The starting design is an antibody Fv modelled against a bacteriophage SP-beta YorD domain-containing protein from Bacillus cereus. It sits across a set of strands and neighbouring loops, with VH on one loop and VL mostly on the strands and a second loop. Nothing here is measured at the bench: every structure and outcome comes from computational prediction. Numbering runs sequentially along each chain.

Target: MRIYILVRDDIVVAYSEDIYLDGSIEMYIEEIPNDLIDGYYKLINGEIVIDEILKEEILNSQKPPVLDEPKPNEVDVLKQQNAFLTKQVAELNLSNKVLAQQQASLLKILAEKGIL

Starting design: VH: EVQLQQSGPELVQPGASVKISCKTSGYTFTERSIHWVKQSHGKSLEWIGGIYLVEDKISYKQSFKDKATLTVDKSSSTAYMELNSLTSEDSAVYYCATGNFQYWGQGTLVTVSA VL: DILLTQSPAILSVSPGERVSFSCRASQSVSNFVHWFQQRINGSPRLLIEYVRYLVSGIPSRFSGSGSGTDFTLTINSVESEDIADYYCQQQYGYIPTFGSGTKLEIK

This is the structural model for those sequences.
Amino acid sequence: MRIYILVRDDIVVAYSEDIYLDGSIEMYIEEIPNDLIDGYYKLINGEIVIDEILKEEILNSQKPPVLDEPKPNEVDVLKQQNAFLTKQVAELNLSNKVLAQQQASLLKILAEKGIL
Amino acid sequence: EVQLQQSGPELVQPGASVKISCKTSGYTFTERSIHWVKQSHGKSLEWIGGIYLVEDKISYKQSFKDKATLTVDKSSSTAYMELNSLTSEDSAVYYCATGNFQYWGQGTLVTVSA
Amino acid sequence: DILLTQSPAILSVSPGERVSFSCRASQSVSNFVHWFQQRINGSPRLLIEYVRYLVSGIPSRFSGSGSGTDFTLTINSVESEDIADYYCQQQYGYIPTFGSGTKLEIK
């Protein structure tokens, strides 16, 4: 099957079956591994190979969760429920930043046109 | 190094059109897509459209299909965006970027005066 | 279009603290998620591509994680130069979208 594979420092970071990824390499393989983008596949001399040392390092860094830890999704849900109101306040601050940029650029246009 | 140099700021009347250029250097122009992004007052980044040069495809966000026209000049490695029928809603900074969005132009301020 | 929800809208922290930025997609985007920094009066700057891959020249205090619909950018020890707006982006398919952004403030 045809795929497009994207690498960074020989590590496979992304792939696509249907859409060309900028800078990717077109390849033909028999089957796409389920773990292809898990960070330990490399493209070496035109072949996709597993870096077994890197695989061990990545898998060892993944520890089982502590059973008593609070669930992150409950905090994320509360944060999301409040995000609309907080977003309105942050939009005012961002608006001031954009307005300052527009004012500086407008003054530059007026100076370039000889008005200032 | 890779550079994207945009044309200068524009101050225009409502109903006018503007054409913004994005001259690229430091890479093979036809091997990467070129994208355009709007950033207006009080809003985040909004993708407008892109030209996928390897695939010879142009894609637009639906809301910009009748507003923006994307073209390229391969001989000068330059991308263009034309905005038509300008209103105050179109006042913004407009960026061009490479397809992986690693390299961005400096932005072009478009101001539509009343 | 795929909606990216960033939370919170503002993070206010002291220098040296660890900070995390949340980005949630309205549908799975695989690992096609990227993170950008934008300082005042500047163009966006790519920090992290494909969830976790640090772009060349970006300080190692930045990291990314997540999968599917939930993604996180982390600065493990905030510095004053990190004052900026931070955006997540998805590029799953031909129509990229950006999150609403999170402003980082330093106390």

VH S33 hydrogen-bonds to target D22, while VH V54 and E55 lie against target Y20. In VL, Y94 and F32 cover target I19 and L21, and Y50 and Y53 rest on the strand patch formed by target L6, V13 and A14. VL N31 and R52 hydrogen-bond to target backbone, and VL E49 and R24 form salt bridges with target R8 and D76 respectively. Each step modifies the parent, meaning the best design so far.

Step 1 is VL N31Y, in CDR-L1, where the asparagine hydrogen-bonds to the backbone of target V13 and touches I37. Predicted binding is comparable, and the parent stays. The tyrosine lies against target A14 and I37 and bonds to the Y15 backbone instead. The pose shifts, costing VL F32 its contact with target L21 and VL E49 its packing against R8, so gains and losses may cancel.

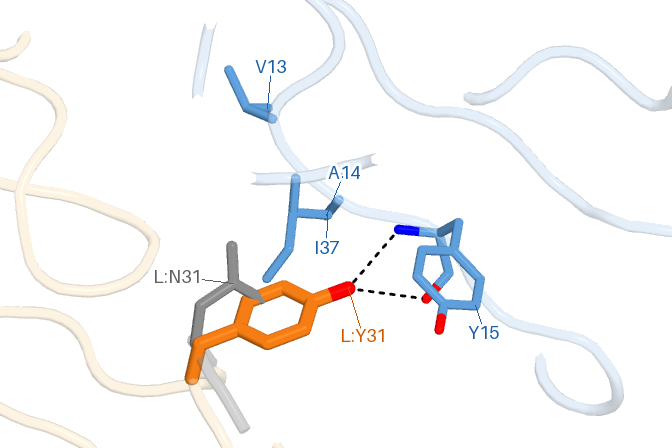
VL N31Y beside target V13, A14, Y15 and I37, with the old side chain gray, the new one orange and target residues blue. In every panel, a dashed line is a polar contact in that particular model; some don't hold up in repeat predictions, and the text doesn't count them.

Step 2 is VH S33N, in CDR-H1. The serine holds target D22 through both side-chain and backbone hydrogen bonds. The model expects binding to fall, so the serine stays. Asparagine keeps the backbone bond, but its side chain goes to the target Y20 backbone and the Fv adopts a different pose. That rearrangement may cost more than the new bond returns.

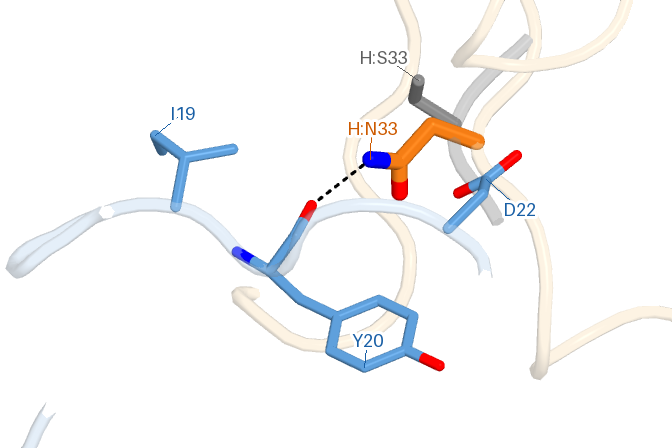
VH S33N with target I19, Y20 and D22, the old binder overlaid on the new pose.

Step 3 is VL Y94H, replacing the CDR-L3 ring that covers target I19. The variant is predicted to bind much less strongly and is dropped. The model cannot place it reliably. Histidine is smaller and more polar than tyrosine, and probably makes a poor cover for isoleucine.

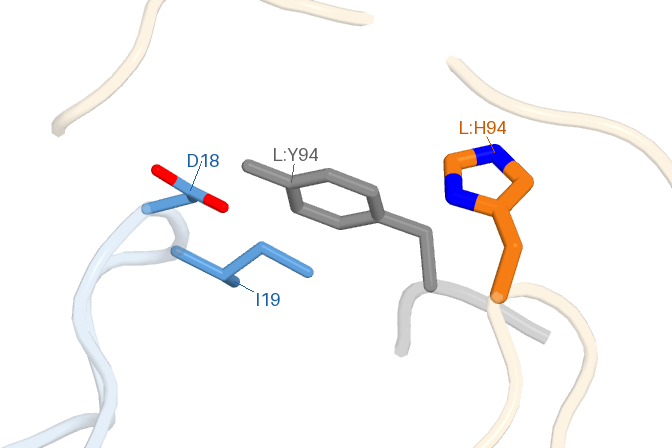
VL Y94H near target D18 and I19.

Step 4 is VH N100D, in CDR-H3, where the asparagine only grazes target R8 and D22. With it in place, the binder outperforms the parent in the prediction and becomes the new parent. The pose shifts, the aspartate merely brushes target D22, and VL E49 stops packing against R8 while keeping the salt bridge. These contacts do not explain the gain.

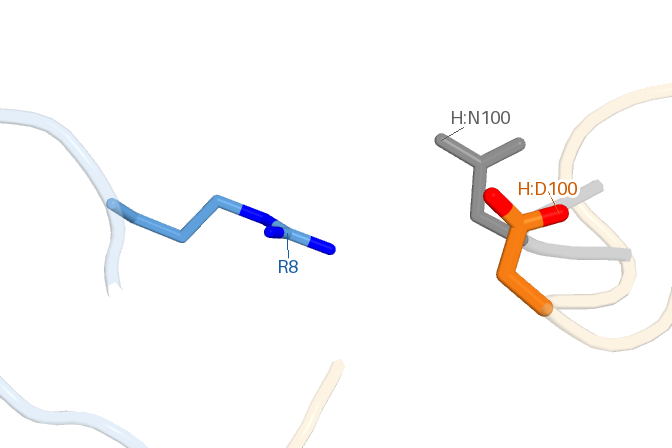
VH N100D shown with target R8.

Step 5 is VH E55F + VL G93L. The CDR-H2 glutamate leans on target Y20 and bonds to its backbone, while the CDR-L3 glycine hardly reaches target I19. Binding is likely to be far poorer, and both are discarded. No dependable pose emerges. Phenylalanine cannot supply that side-chain hydrogen bond, and leucine may crowd or strain CDR-L3, but their effects cannot be separated.

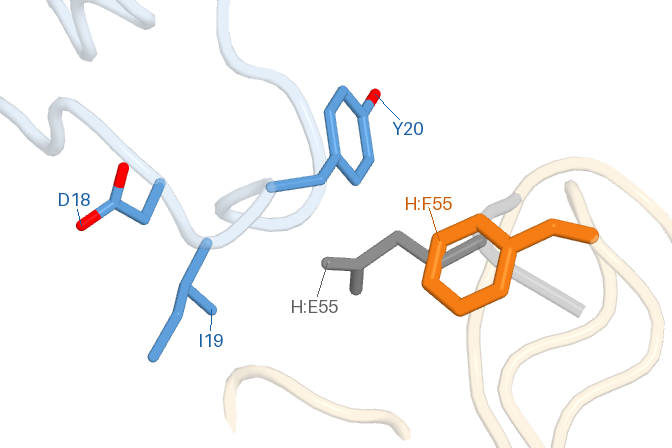
VH E55F near target D18, I19 and Y20, the variant overlaid on the parent's pose.

Step 6 is VH E55K + VL Y53N, changing the same partner of target Y20 and the CDR-L2 ring on target V13. The model expects binding to fall steeply, so the parent stands. The variant's placement is uncertain. Lysine reverses the charge and cannot accept a hydrogen bond, while asparagine offers valine little nonpolar surface. Either could be responsible.

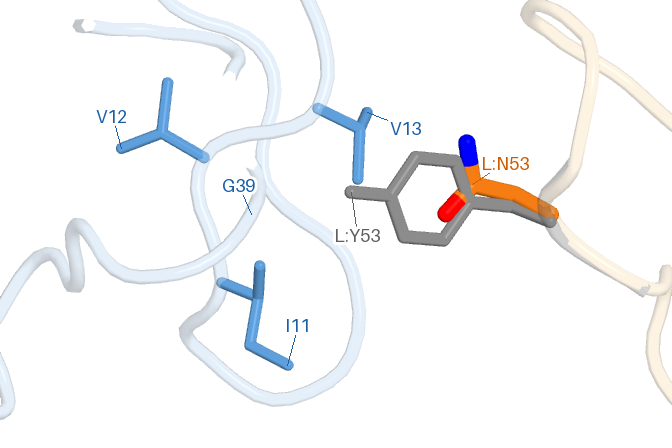
VL Y53N near target I11, V12, V13 and G39, the variant overlaid on the parent's pose.

Step 7 is VL N31L + Y53S. Both original residues meet target V13, the asparagine at its backbone and the tyrosine by packing, and the asparagine also touches I37. This version is predicted to bind far less strongly and is set aside. There is no trustworthy pose, plausibly because losing both the amide and the ring leaves that strand poorly held.

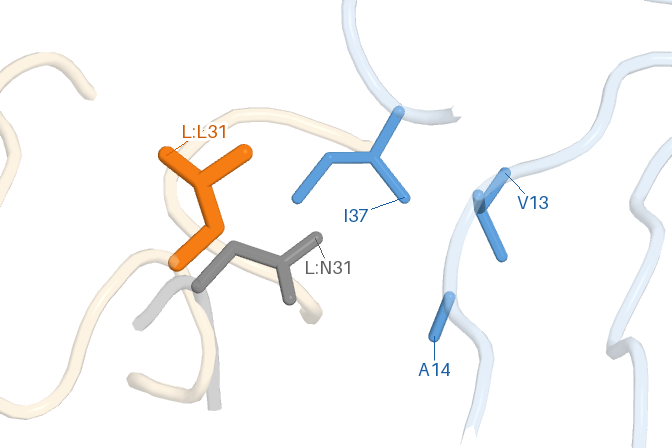
VL N31L near target V13, A14 and I37, the variant overlaid on the parent's pose.

Step 8 is VH S33D + VL E49D. The serine bonds to target D22, and the framework glutamate pairs with target R8. In the model, the pair underperforms the parent badly and is not kept. It finds no settled position. Aspartate at VH 33 would face another carboxylate, and the shorter acid at VL 49 may struggle to reach the arginine.

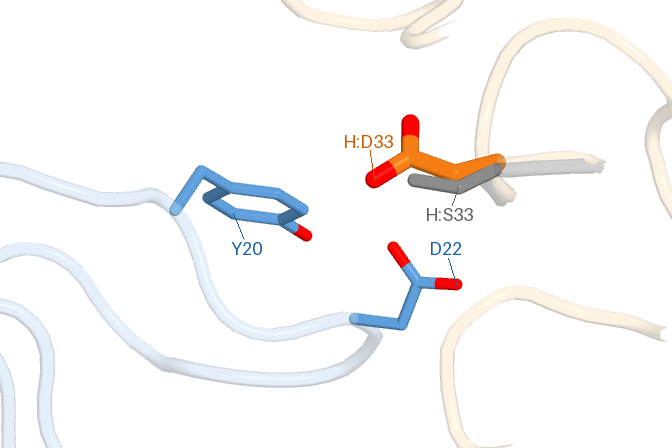
VH S33D near target Y20 and D22, the variant overlaid on the parent's pose.

Step 9 is VH E55Q alone, swapping the acid that bonds to and leans on target Y20 for its amide. Binding is likely to be much poorer, so the glutamate stays. Glutamine keeps those contacts and adds a bond to the target D18 backbone, and VH Y52 reaches I19. However, the shifted pose takes VL F32 off target L21 and brings VH D100 close to the similarly charged D22. The damage may therefore lie away from the substitution itself.

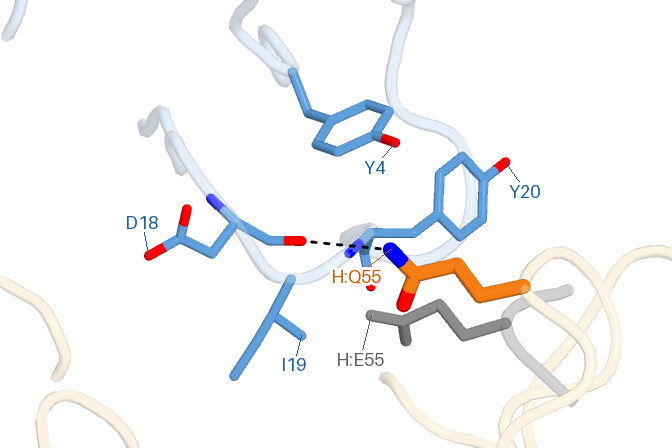
VH E55Q with target Y4, D18, I19 and Y20.

Step 10 is VH R32K + VL R52A. The CDR-H1 arginine rests against target D22, and the CDR-L2 arginine bonds to the backbone of target I37 and D38. The model expects a large fall in binding, and neither is retained. No reliable complex results. Alanine cannot reproduce the arginine's hydrogen bonds, though the lysine may also contribute.

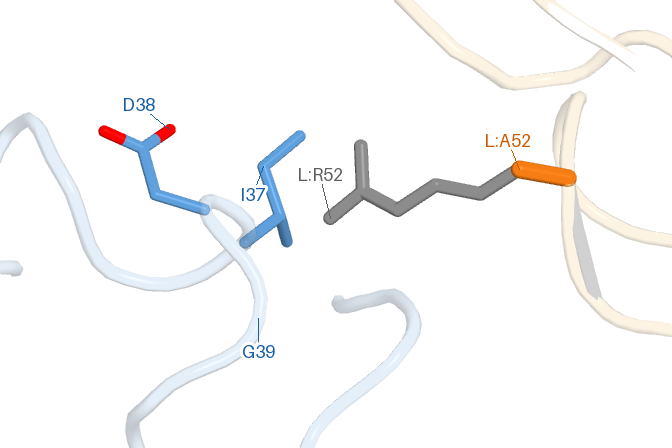
VL R52A near target I37, D38 and G39, the variant overlaid on the parent's pose.

Step 11 is VH R32K + VL F32Y, altering the residues that lie against target D22 and L21 respectively. The Fv is predicted to bind much less strongly, leaving the parent unchanged. Again its position is unresolved. The added hydroxyl may fit badly in a nonpolar contact, or lysine may be a poor stand-in for arginine. R32K is common to this step and the previous one, but neither isolates it.

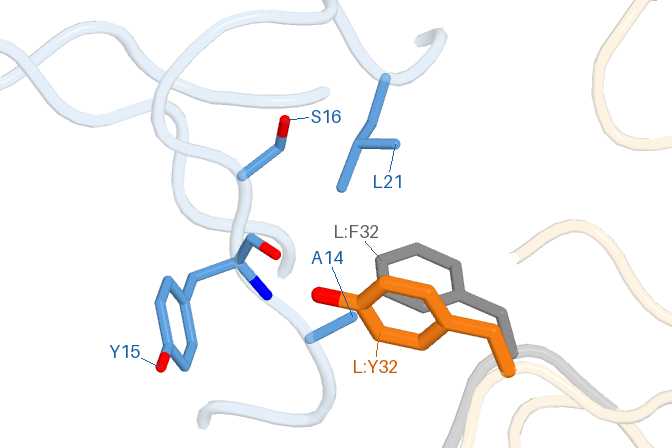
VL F32Y near target A14, Y15, S16 and L21, the variant overlaid on the parent's pose.

Step 12 is VH V54Y + VL P96L. The CDR-H2 valine touches target Y20, whereas the CDR-L3 proline has no consistent target contact. This combination is predicted to outperform the parent, and both are carried forward. The tyrosine spans target Y4 and Y20, and in the shifted pose VH D100 gains a backbone bond to target D22 despite their like charges being close. Broader aromatic packing is an attractive explanation, but the leucine, also without steady contact, could be reshaping its loop.

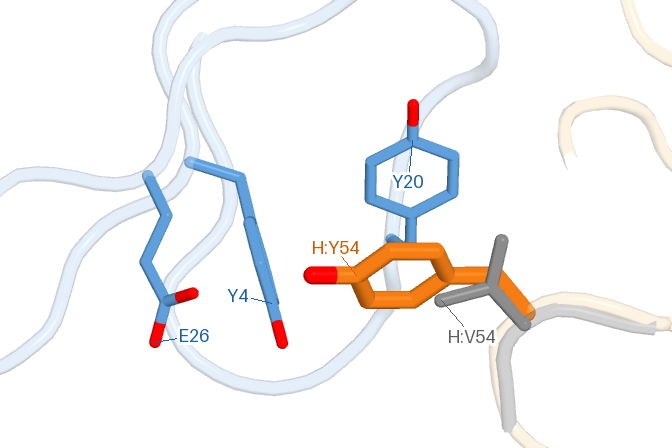
VH V54Y with target Y4, Y20 and E26, the old binder overlaid on the new pose.

Step 13 is VH G99S, at a CDR-H3 glycine whose backbone bonds to target D22. Binding is likely to be poorer, so the glycine stays. Serine bonds to D22 through its side chain instead, but the pose moves. VH R32 loses its packing on D22, VH D100 its backbone bond there, and VH Y54 its contact with target Y4. Even a small side chain seems to upset this close fit.

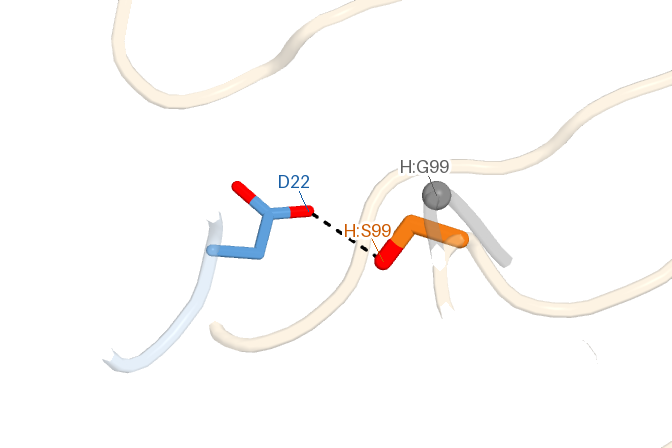
VH G99S beside target D22.

Step 14 is VH E55Q + Q102L. The glutamate still bonds to and leans on target Y20, while Q102 in CDR-H3 makes no regular contact. The model expects binding to hold, and the parent is retained. With a shift in pose, Q55 bonds to the target D18 and Y20 backbone and touches I19 and Y20, while VH D100 settles against D22. Unlike in step 9, VL F32 stays on target L21. The different parent or Q102L could account for that tolerance.

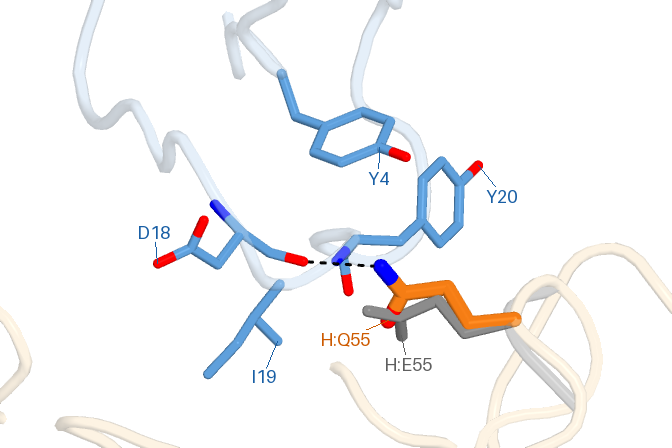
VH E55Q with target Y4, D18, I19 and Y20, the old binder overlaid on the new pose.

Step 15 is VH S33N + VL Y92D. The serine still bonds to target D22, and the CDR-L3 tyrosine has no persistent target contact. The variant is predicted to bind more strongly, and both substitutions are kept. N33 bonds to the target Y20 backbone and retains the backbone bond to D22. As the pose adjusts, VH Y52 meets target I19 and VH D100 rests against D22, while VH E55 gives up its packing on Y20 but keeps its hydrogen bond. S33N alone scores worse in step 2, so the gain probably depends on the substitutions inherited since, on Y92D (itself without steady contact), or on both.

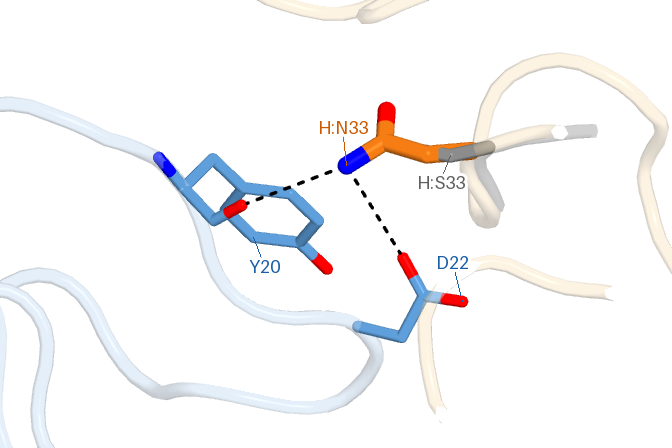
VH S33N beside target Y20 and D22.

That makes the best design VH S33N + V54Y + N100D with VL Y92D + P96L. It is predicted to bind far better than the starting Fv, and its interface is modelled with confidence.

Final design: VH: EVQLQQSGPELVQPGASVKISCKTSGYTFTERNIHWVKQSHGKSLEWIGGIYLYEDKISYKQSFKDKATLTVDKSSSTAYMELNSLTSEDSAVYYCATGDFQYWGQGTLVTVSA VL: DILLTQSPAILSVSPGERVSFSCRASQSVSNFVHWFQQRINGSPRLLIEYVRYLVSGIPSRFSGSGSGTDFTLTINSVESEDIADYYCQQQDGYILTFGSGTKLEIK

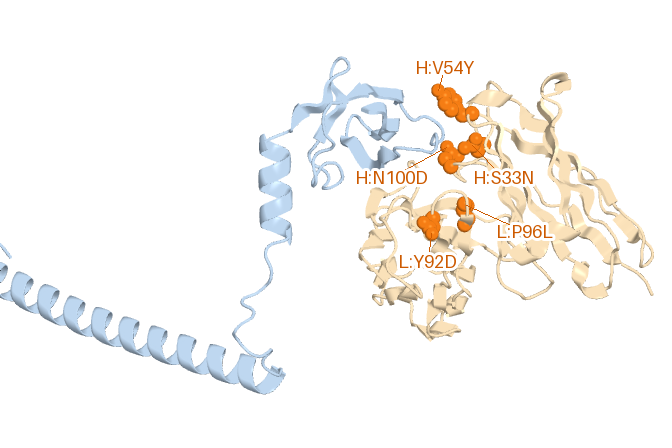
The final complex, with the target pale blue, the binder pale orange and side chains that differ from the start shown as orange spheres.

For this target, the predictions favor ring side chains over its hydrophobic residues: VL Y94 and VH Y52 on I19, VL F32 on L21, VL Y50 and Y53 on the L6, V13 and A14 patch, and VH Y54 across Y4 and Y20. Support is most direct for VL Y94, where histidine alone is very costly.

Around those rings, they favor side chains that hydrogen-bond to exposed target backbone: VH N33 and E55 at Y20, VL N31 at V13, and VL R52 at I37 and D38. VL E49 supplies a long acid for target R8. Target D22 is held by backbone bonds from VH 33, 99 and 100, with VH R32 alongside. Glycine is preferred over serine at VH 99, and aspartate over asparagine at VH 100 despite the neighbouring charge.

The predictions argue against shrinking the VL rings, removing backbone-binding groups, or placing an acid at VH 33, although much of that evidence comes from paired substitutions. Outcomes with glutamine at VH 55 and asparagine at VH 33 depend on the rest of the sequence, so judge any new contact together with what the resulting pose gives up.